The target was a DUF192 domain-containing protein from Actinomycetota, possibly a single domain of a longer chain. Its binding site consisted mostly of loops rich in hydrophobic side chains, together with two helical arginines.

Target sequence: MTSTNAWLVAQGRVLASATVADTRAQRRRGMLGQKDPEFAMVLPDCRWVHTIGMKCALDIAYLDDESRVMKVQRLSPMRLPLPVLAACSVVEARAGSFERWGVRVGDIVEVRRASDAPAESRRA

Starting minibinder, 87 residues: MDYEEKLKSILANKKLSDEEKMEEAAKVLANAVKNGEITAEEAKEAMKAFLKQLFGYDFEDYEELMEEFAGLFIYFGEILLEDEENQ

Predicted structure:
């Protein structure tokens, strides 16, 4: 079970709890193995995602160095989209999330770490 | 036509979107590996060159991303060929 350590925030609203994938191994794994994730995942220093081996569809947002959404896409399982080389980070969420949150290209999506508060403890 | 000529033809094909060019190139390289024309490592190098030509990308600072993407790119080509054979 993946514990969360951050929050996604846009336009003054908390969108979801999130896990920040701080290691390369975590970024490569992403949400692999998840069937219906309730959390978002933030992949820093990431320009590319795929859904090969995924159990569910995902919404993907690519963020620039100012956390502005450059591109949003829905990926079904078993897709290999083109890298977005200008991206600085990626947000992965349950399919339908960005529409539900009203997040579009051009919006700022901030990642706020729970730096001073205990993160929820969960088993992997 | 060998795999290099096929890739060049794909790049020049104005009827294909960039995503379609990626899919066609993946199939070409996967087939070339399957039939023994090239090794998997040679296919990864060819894919790197193809992406540089298609997007004008300088992947010098993205070597690790390119290695990972290349491996999955070839695997994706195998999946696409299999789907076509099963239709």
């Amino acid at each position: 079970m993946t514990s969360t350590n951050a929050w996604l925030v846009a336009q003054g609203r908390v969108l979801a709890s999130a896990t920040v994938a701080d290691t390369r191994a975590q970024r490569r794994r992403g949400m692999l193995g998840q069937k219906d994730p309730e959390f978002a995942m933030v992949l820093p220093d990431c320009r590319w995602v795929h859904t090969i081996g995924m159990k569910c569809a995902l919404d993907i947002a690519y963020l620039d160095d100012e956390s502005r959404v450059m591109k949003v896409q829905r990926l079904s399982p078993m897709r290999l989209p083109l890298p977005v080389l200008a991206a600085c980070s990626v947000v992965e969420a349950r399919a339908g999330s960005f529409e539900r949150w009203g997040v579009r290209v051009g919006d700022i999506v901030e990642v706020r770490r729970a730096s001073d508060a205990p993160a929820e403890s969960r088993r992997a | 036509m060998d795999y290099e000529e096929k890739l060049k033809s794909i790049l020049a094909n104005k009827k294909l979107s960039d995503e379609e060019k990626m899919e066609e190139a993946a199939k070409v390289l996967a087939n070339a590996v399957k039939n023994g024309e090239i090794t998997a490592e040679e296919a990864k190098e060819a894919m790197k060159a193809f992406l540089k030509q298609l997007f004008g990308y300088d992947f010098e600072d993205y070597e690790e991303l390119m290695e990972e993407f290349a491996g999955l790119f070839i695997y994706f080509g195998e999946i696409l060929l299999e789907d076509e054979e099963n239709q």

Every structure here was modelled, and every verdict on binding came from a computed assessment of the interface, with nothing measured. The starting sequence served as the first working design, and each mutant was compared with the working design of the moment.

The first mutation, F76Y, added a hydroxyl to a ring in binder helix 4 that rested on target L80. The mutant was a poorer predicted binder and could not be placed with confidence. A polar group may have been unwelcome beside the leucine.

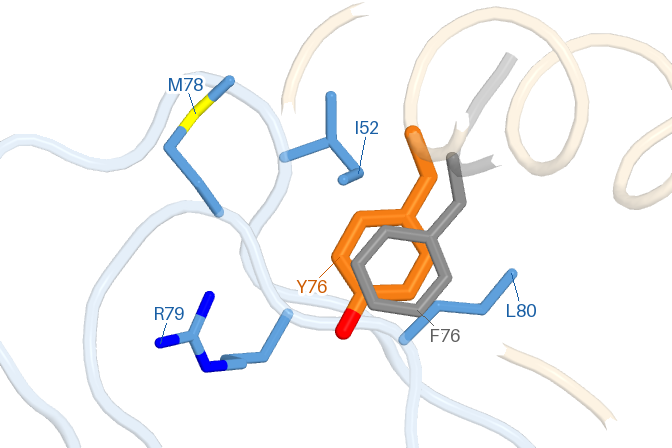
F76Y near target I52, M78, R79 and L80, with the old side chain gray, the new one orange and target residues blue. Each close-up shows one of several predicted models, with close polar atoms joined by dashes; the text goes by what most predictions agree on, which may be fewer bonds.

M22F replaced a helix 2 methionine that touched target L82. This gave a far better predicted binder, which became the working design. The pose shifted, and the ring met target W48, L80, P81 and L82. Binder E19 gained contact with target P81 and a hydrogen bond to the L82 backbone, and binder E23 formed a salt bridge with target R79, although binder F69 and F73 left L80. A broad, rigid ring probably filled this hydrophobic patch better than a flexible chain.

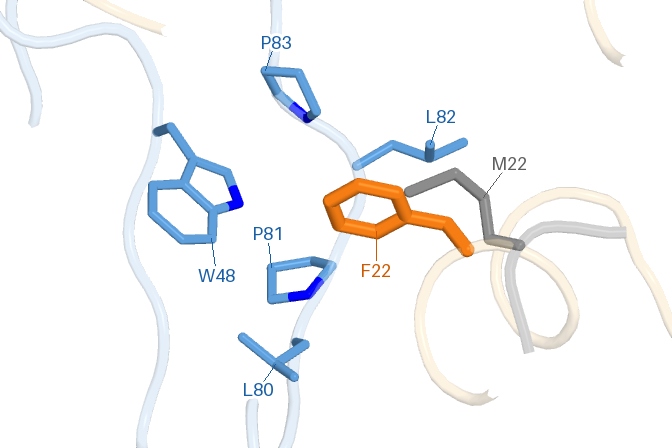
M22F with target W48, L80, P81, L82 and P83.

F59L changed a binder loop residue that lay against target L85. The result was a far poorer predicted binder. Leucine kept no stable contact, suggesting that the ring's reach mattered.

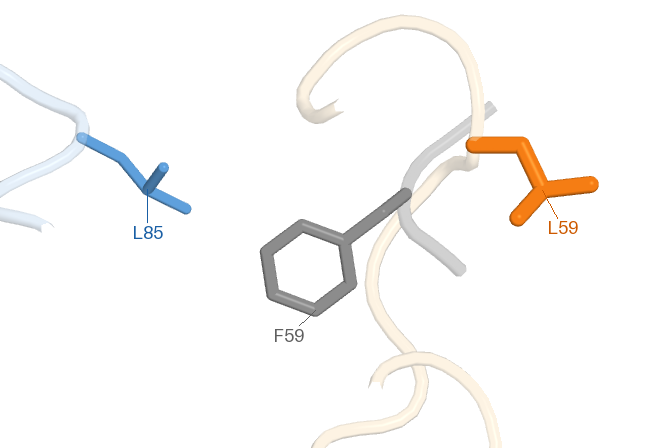
F59L with target L85.

E41K reversed a charge in binder helix 3, at a position with no lasting target contact. It made a poorer predicted binder. Lysine also stayed clear of the target, so contacts did not explain the loss.

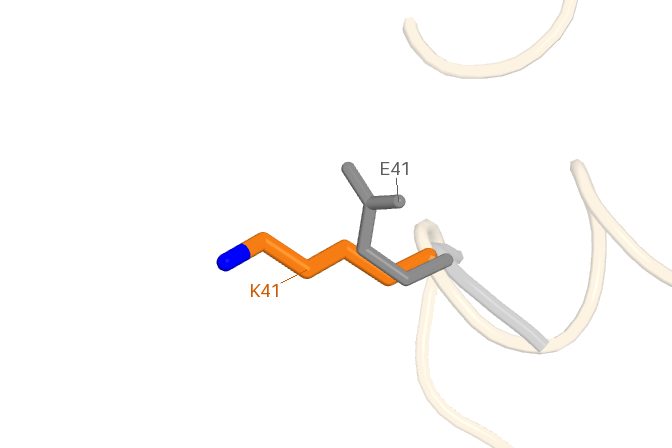
E41K, with no target residue close enough to draw.

E67D shortened a helix 4 glutamate that had no regular partner on the target. The mutant was a poorer predicted binder. Aspartate only grazed target R24 and R28. It favors helices less than glutamate does, which may have contributed.

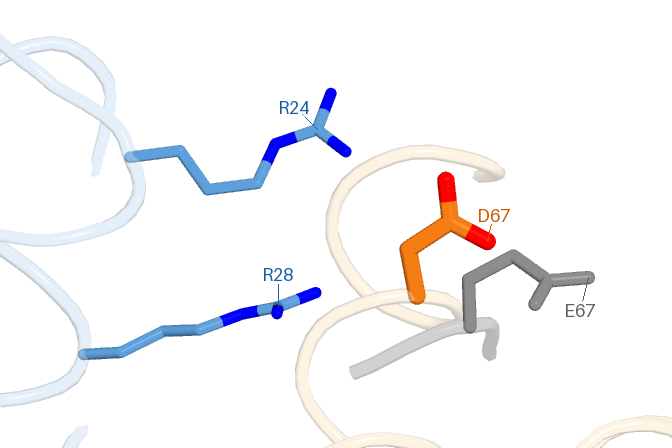
E67D with target R24 and R28.

F76L returned to binder F76, which now touched both I52 and L80 of the target. A poorer predicted binder resulted. Leucine kept I52 but lost L80. Taken with the tyrosine mutant, this suggested a need for a side chain both large and wholly nonpolar.

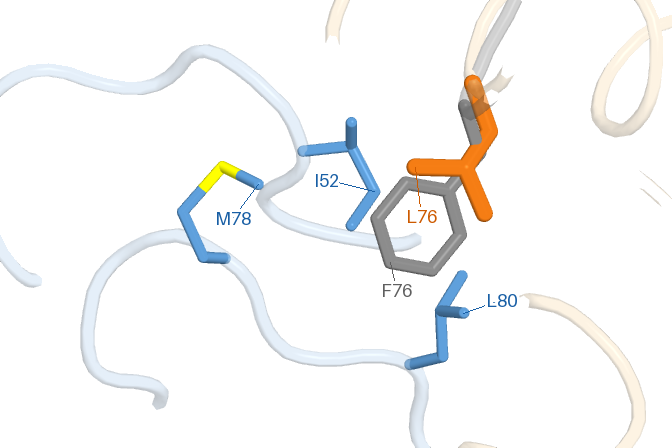
F76L with target I52, M78 and L80.

E19I replaced the helix 2 glutamate that lay against target P81 and L82 and hydrogen bonded to the L82 backbone. It was a far poorer predicted binder, with no reliable placement. Isoleucine's side chain cannot make that bond, a plausible cause.

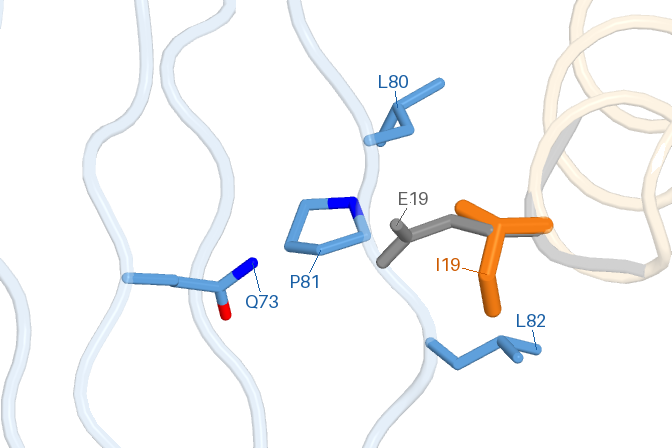
E19I laid onto the earlier pose, with target Q73, L80, P81 and L82.

F69M exchanged a helix 4 ring, in contact with target W48, for a flexible chain. This mutant was a poorer predicted binder. Methionine touched W48 and also target P83, but binder F76 lost target L80. The ring may have helped hold its neighbors in position.

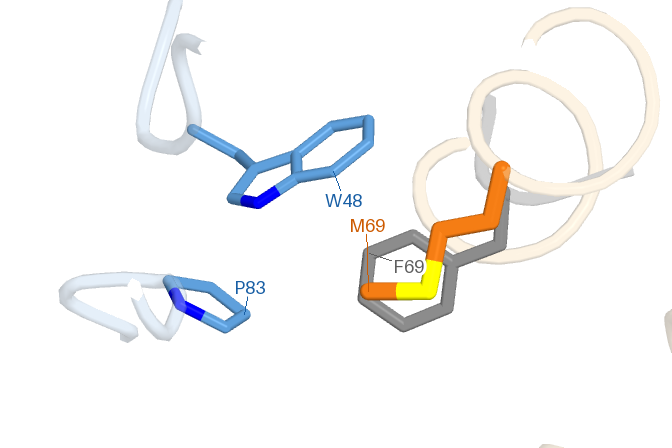
F69M with target W48 and P83.

E23Q neutralized a helix 2 glutamate that sat against target R79 and L80, with a salt bridge to the arginine and a hydrogen bond to the leucine's backbone. The change produced a far poorer predicted binder, whose pose was uncertain. Because glutamine is nearly the same shape, the missing charge was the likely cause.

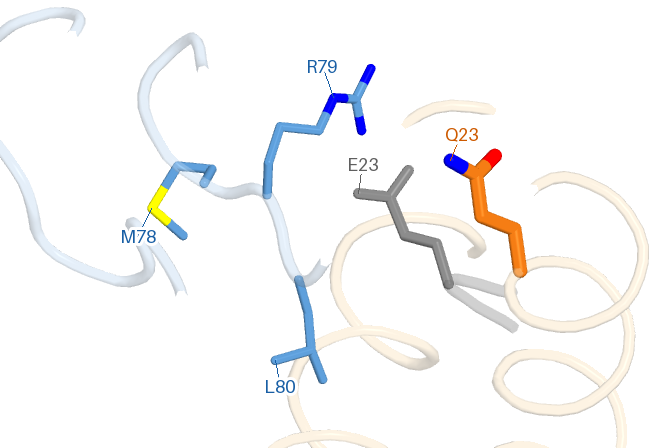
E23Q with target M78, R79 and L80.

E19M put a long, unbranched side chain in place of the glutamate that touched target P81 and L82 and bonded to the L82 backbone. It was a far poorer predicted binder. The model adopted a different pose, with methionine against target H50. Both hydrophobic replacements had now fared badly, suggesting that the carboxylate helped set the binder's orientation.

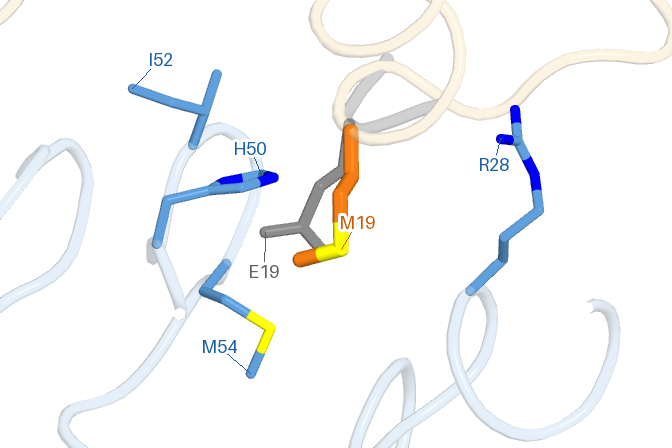
E19M with target R28, H50, I52 and M54, the old binder laid onto the new pose.

F55V shrank a helix 3 residue that leaned on target L82. Out of this came a far poorer predicted binder. Valine hardly reached L82. Binder Y57 gained a hydrogen bond to the backbone of target P83, but binder E19 lost its bond to L82 and binder E23 lost its packing against target L80. Removing the ring apparently unsettled the surrounding interface.

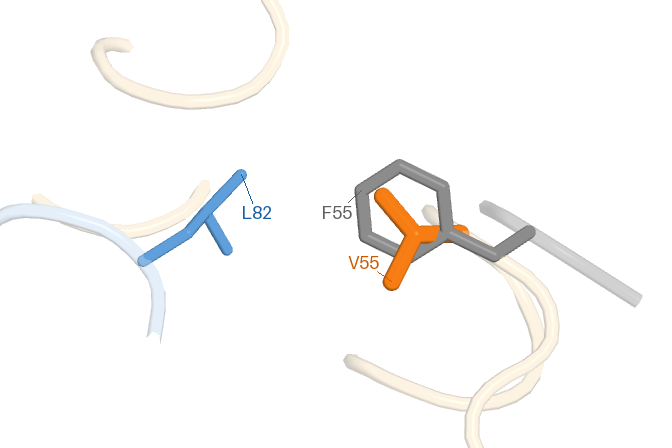
F55V with target L82.

L72T placed a smaller, partly polar residue in helix 4, where leucine touched target W48, H50, I52 and L80. The mutant was a better predicted binder and took over as the working design, retaining M22F. Threonine kept all those partners except I52. Binder L51 and Y57 settled against target L82, while binder E19 traded its contacts with P81 and L82, including the hydrogen bond, for a salt bridge with target R79. Less bulk may have let the surfaces fit together differently.

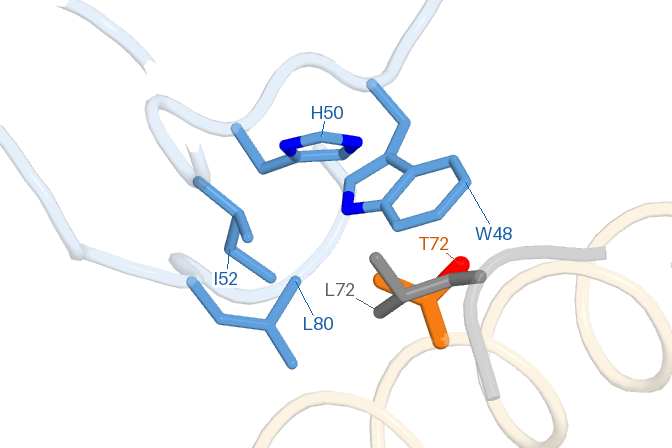
L72T with target W48, H50, I52 and L80.

L65V shortened a helix 4 leucine nestled against target R47, W48 and P83. It yielded a far poorer predicted binder and no trustworthy pose. Valine has less reach and suits helices less well, and either could have mattered.

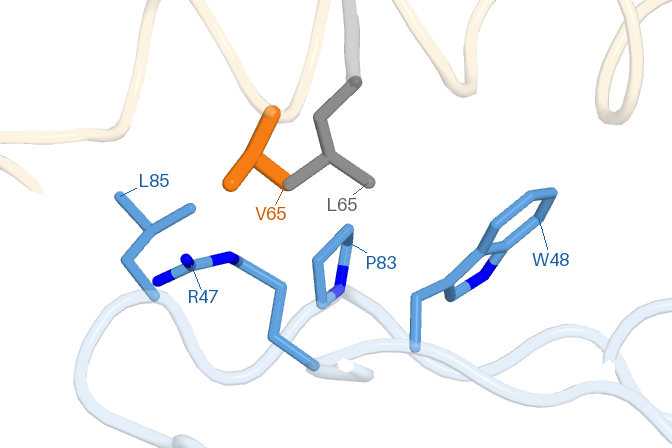
L65V laid onto the earlier pose, with target R47, W48, P83 and L85.

L54N introduced a polar residue at a helix 3 position that had no persistent target contact. The mutant was a comparable predicted binder and was not kept. Asparagine likewise stayed off the target, consistent with a minor role in binding.

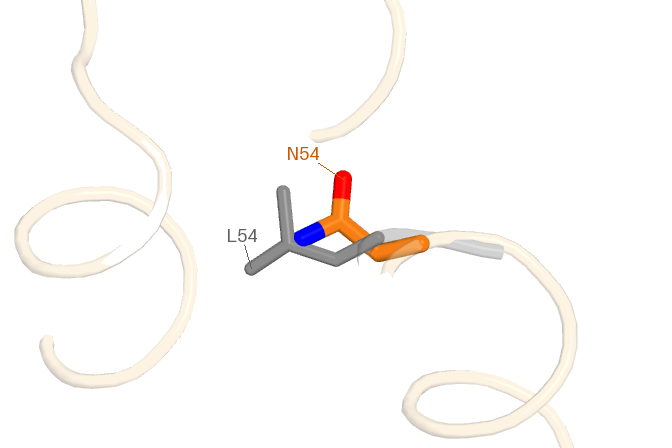
L54N, with no target residue near enough to show.

E84D trimmed a glutamate near the end of helix 4 that had no consistent contact with the target. This was a far poorer predicted binder. Aspartate made none either, yet the interface rearranged. Binder F22 gained target L82 and binder Y57 gained target L85, while binder L51 and Y57 left L82 and the salt bridge from binder E19 to target R79 disappeared. The contacts did not reveal how the effect travelled so far.

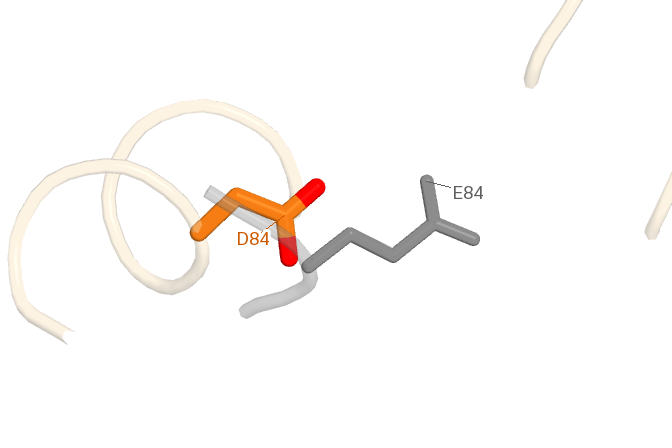
E84D, the old binder laid onto the new pose, with no target residue in range.

N31R added a positive charge in helix 2, where asparagine had no steady hold on the target. The mutant was neither a better nor a poorer predicted binder, so the working design stood. Arginine found no lasting partner, which probably explained the indifference.

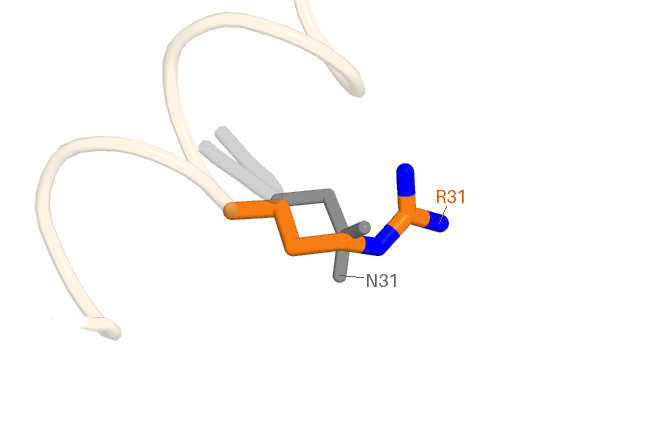
N31R, with no target residue close enough to appear.

E64D shortened a helix 4 glutamate that had formed salt bridges with target R24 and R28 in the starting design but had no stable contact in the working design. The outcome was a far poorer predicted binder that could not be confidently positioned. No lost contact accounted for this, though aspartate may have weakened the helix.

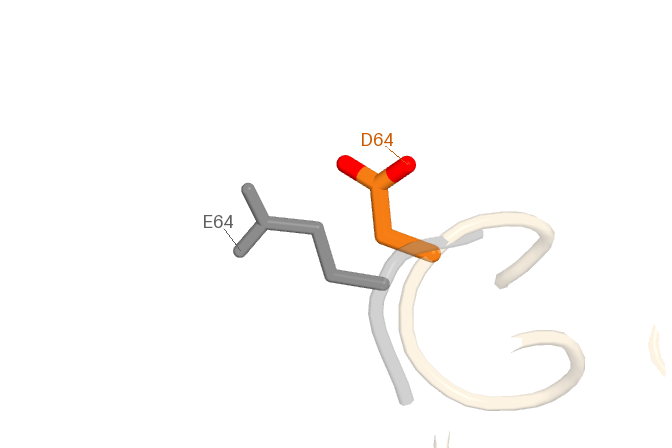
E64D, with no nearby target residue to draw.

F69V cut back the helix 4 ring that by now touched target W48, L80, L82 and P83. The mutant was a far poorer predicted binder. Valine retained only W48. Binder E19, F22 and F55 picked up target P81, L82 and P83 respectively, but binder L51 and Y57 lost L82, and Y57 lost its hydrogen bond to the P83 backbone. As with methionine, losing the ring seemed to disturb neighboring contacts.

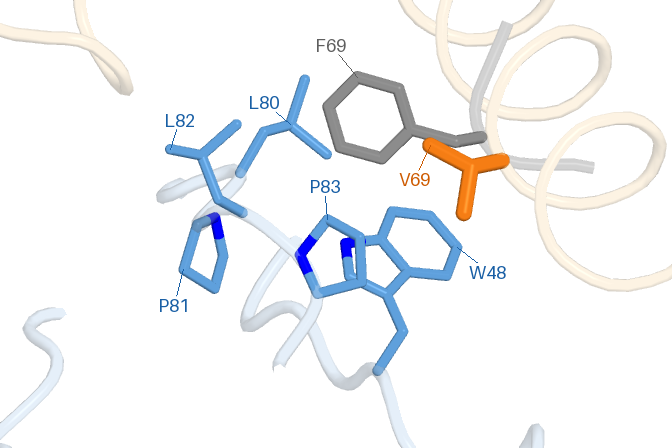
F69V with target W48, L80, P81, L82 and P83.

F73E put a charge where a helix 4 phenylalanine covered target L80. It proved a far poorer predicted binder, without a dependable pose. Burying a carboxylate against leucine would probably be costly.

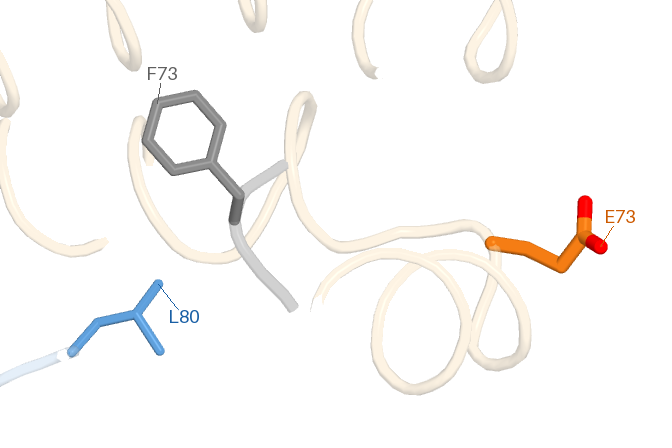
F73E laid onto the earlier pose, with target L80.

The best design overall carried M22F and L72T. It was a far better predicted binder than the starting sequence, and its interface was modelled with confidence.

Final sequence: MDYEEKLKSILANKKLSDEEKFEEAAKVLANAVKNGEITAEEAKEAMKAFLKQLFGYDFEDYEELMEEFAGTFIYFGEILLEDEENQ

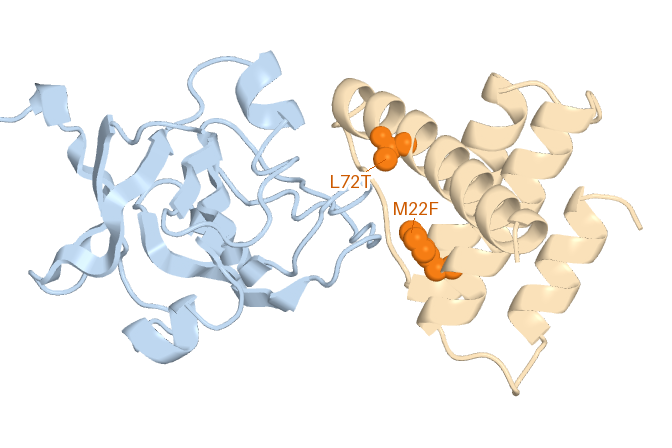
The final complex, with the target pale blue, the binder pale orange and the side chains that differ from the start as orange spheres.

The predictions favored a broad hydrophobic face over target W48 and the loop from M78 to L85. Phenylalanine suited binder positions 22, 69, 73 and 76 around target L80, position 55 against L82, and position 59, which ended up against P83. Binder position 65 preferred leucine to valine beside target R47 and W48, whereas position 72, beside W48 and H50, did better with the smaller threonine than with leucine.

Around this core, the models favored glutamate at binder positions 19 and 23, each of which paired with target R79 at some stage. Binder E68 formed salt bridges with target R24 and R28, and binder Y57 hydrogen bonded to the P83 backbone, though neither was mutated.

The changes to avoid, by these predictions, were shrinking the interface rings, putting a hydroxyl or a charge in the phenylalanine positions around target L80, and removing the acids near R79. Positions without direct contacts also called for care: binder positions 54 and 31 tolerated the substitutions tried, but lysine at 41 and aspartate at 64, 67 or 84 all gave poorer predicted binders.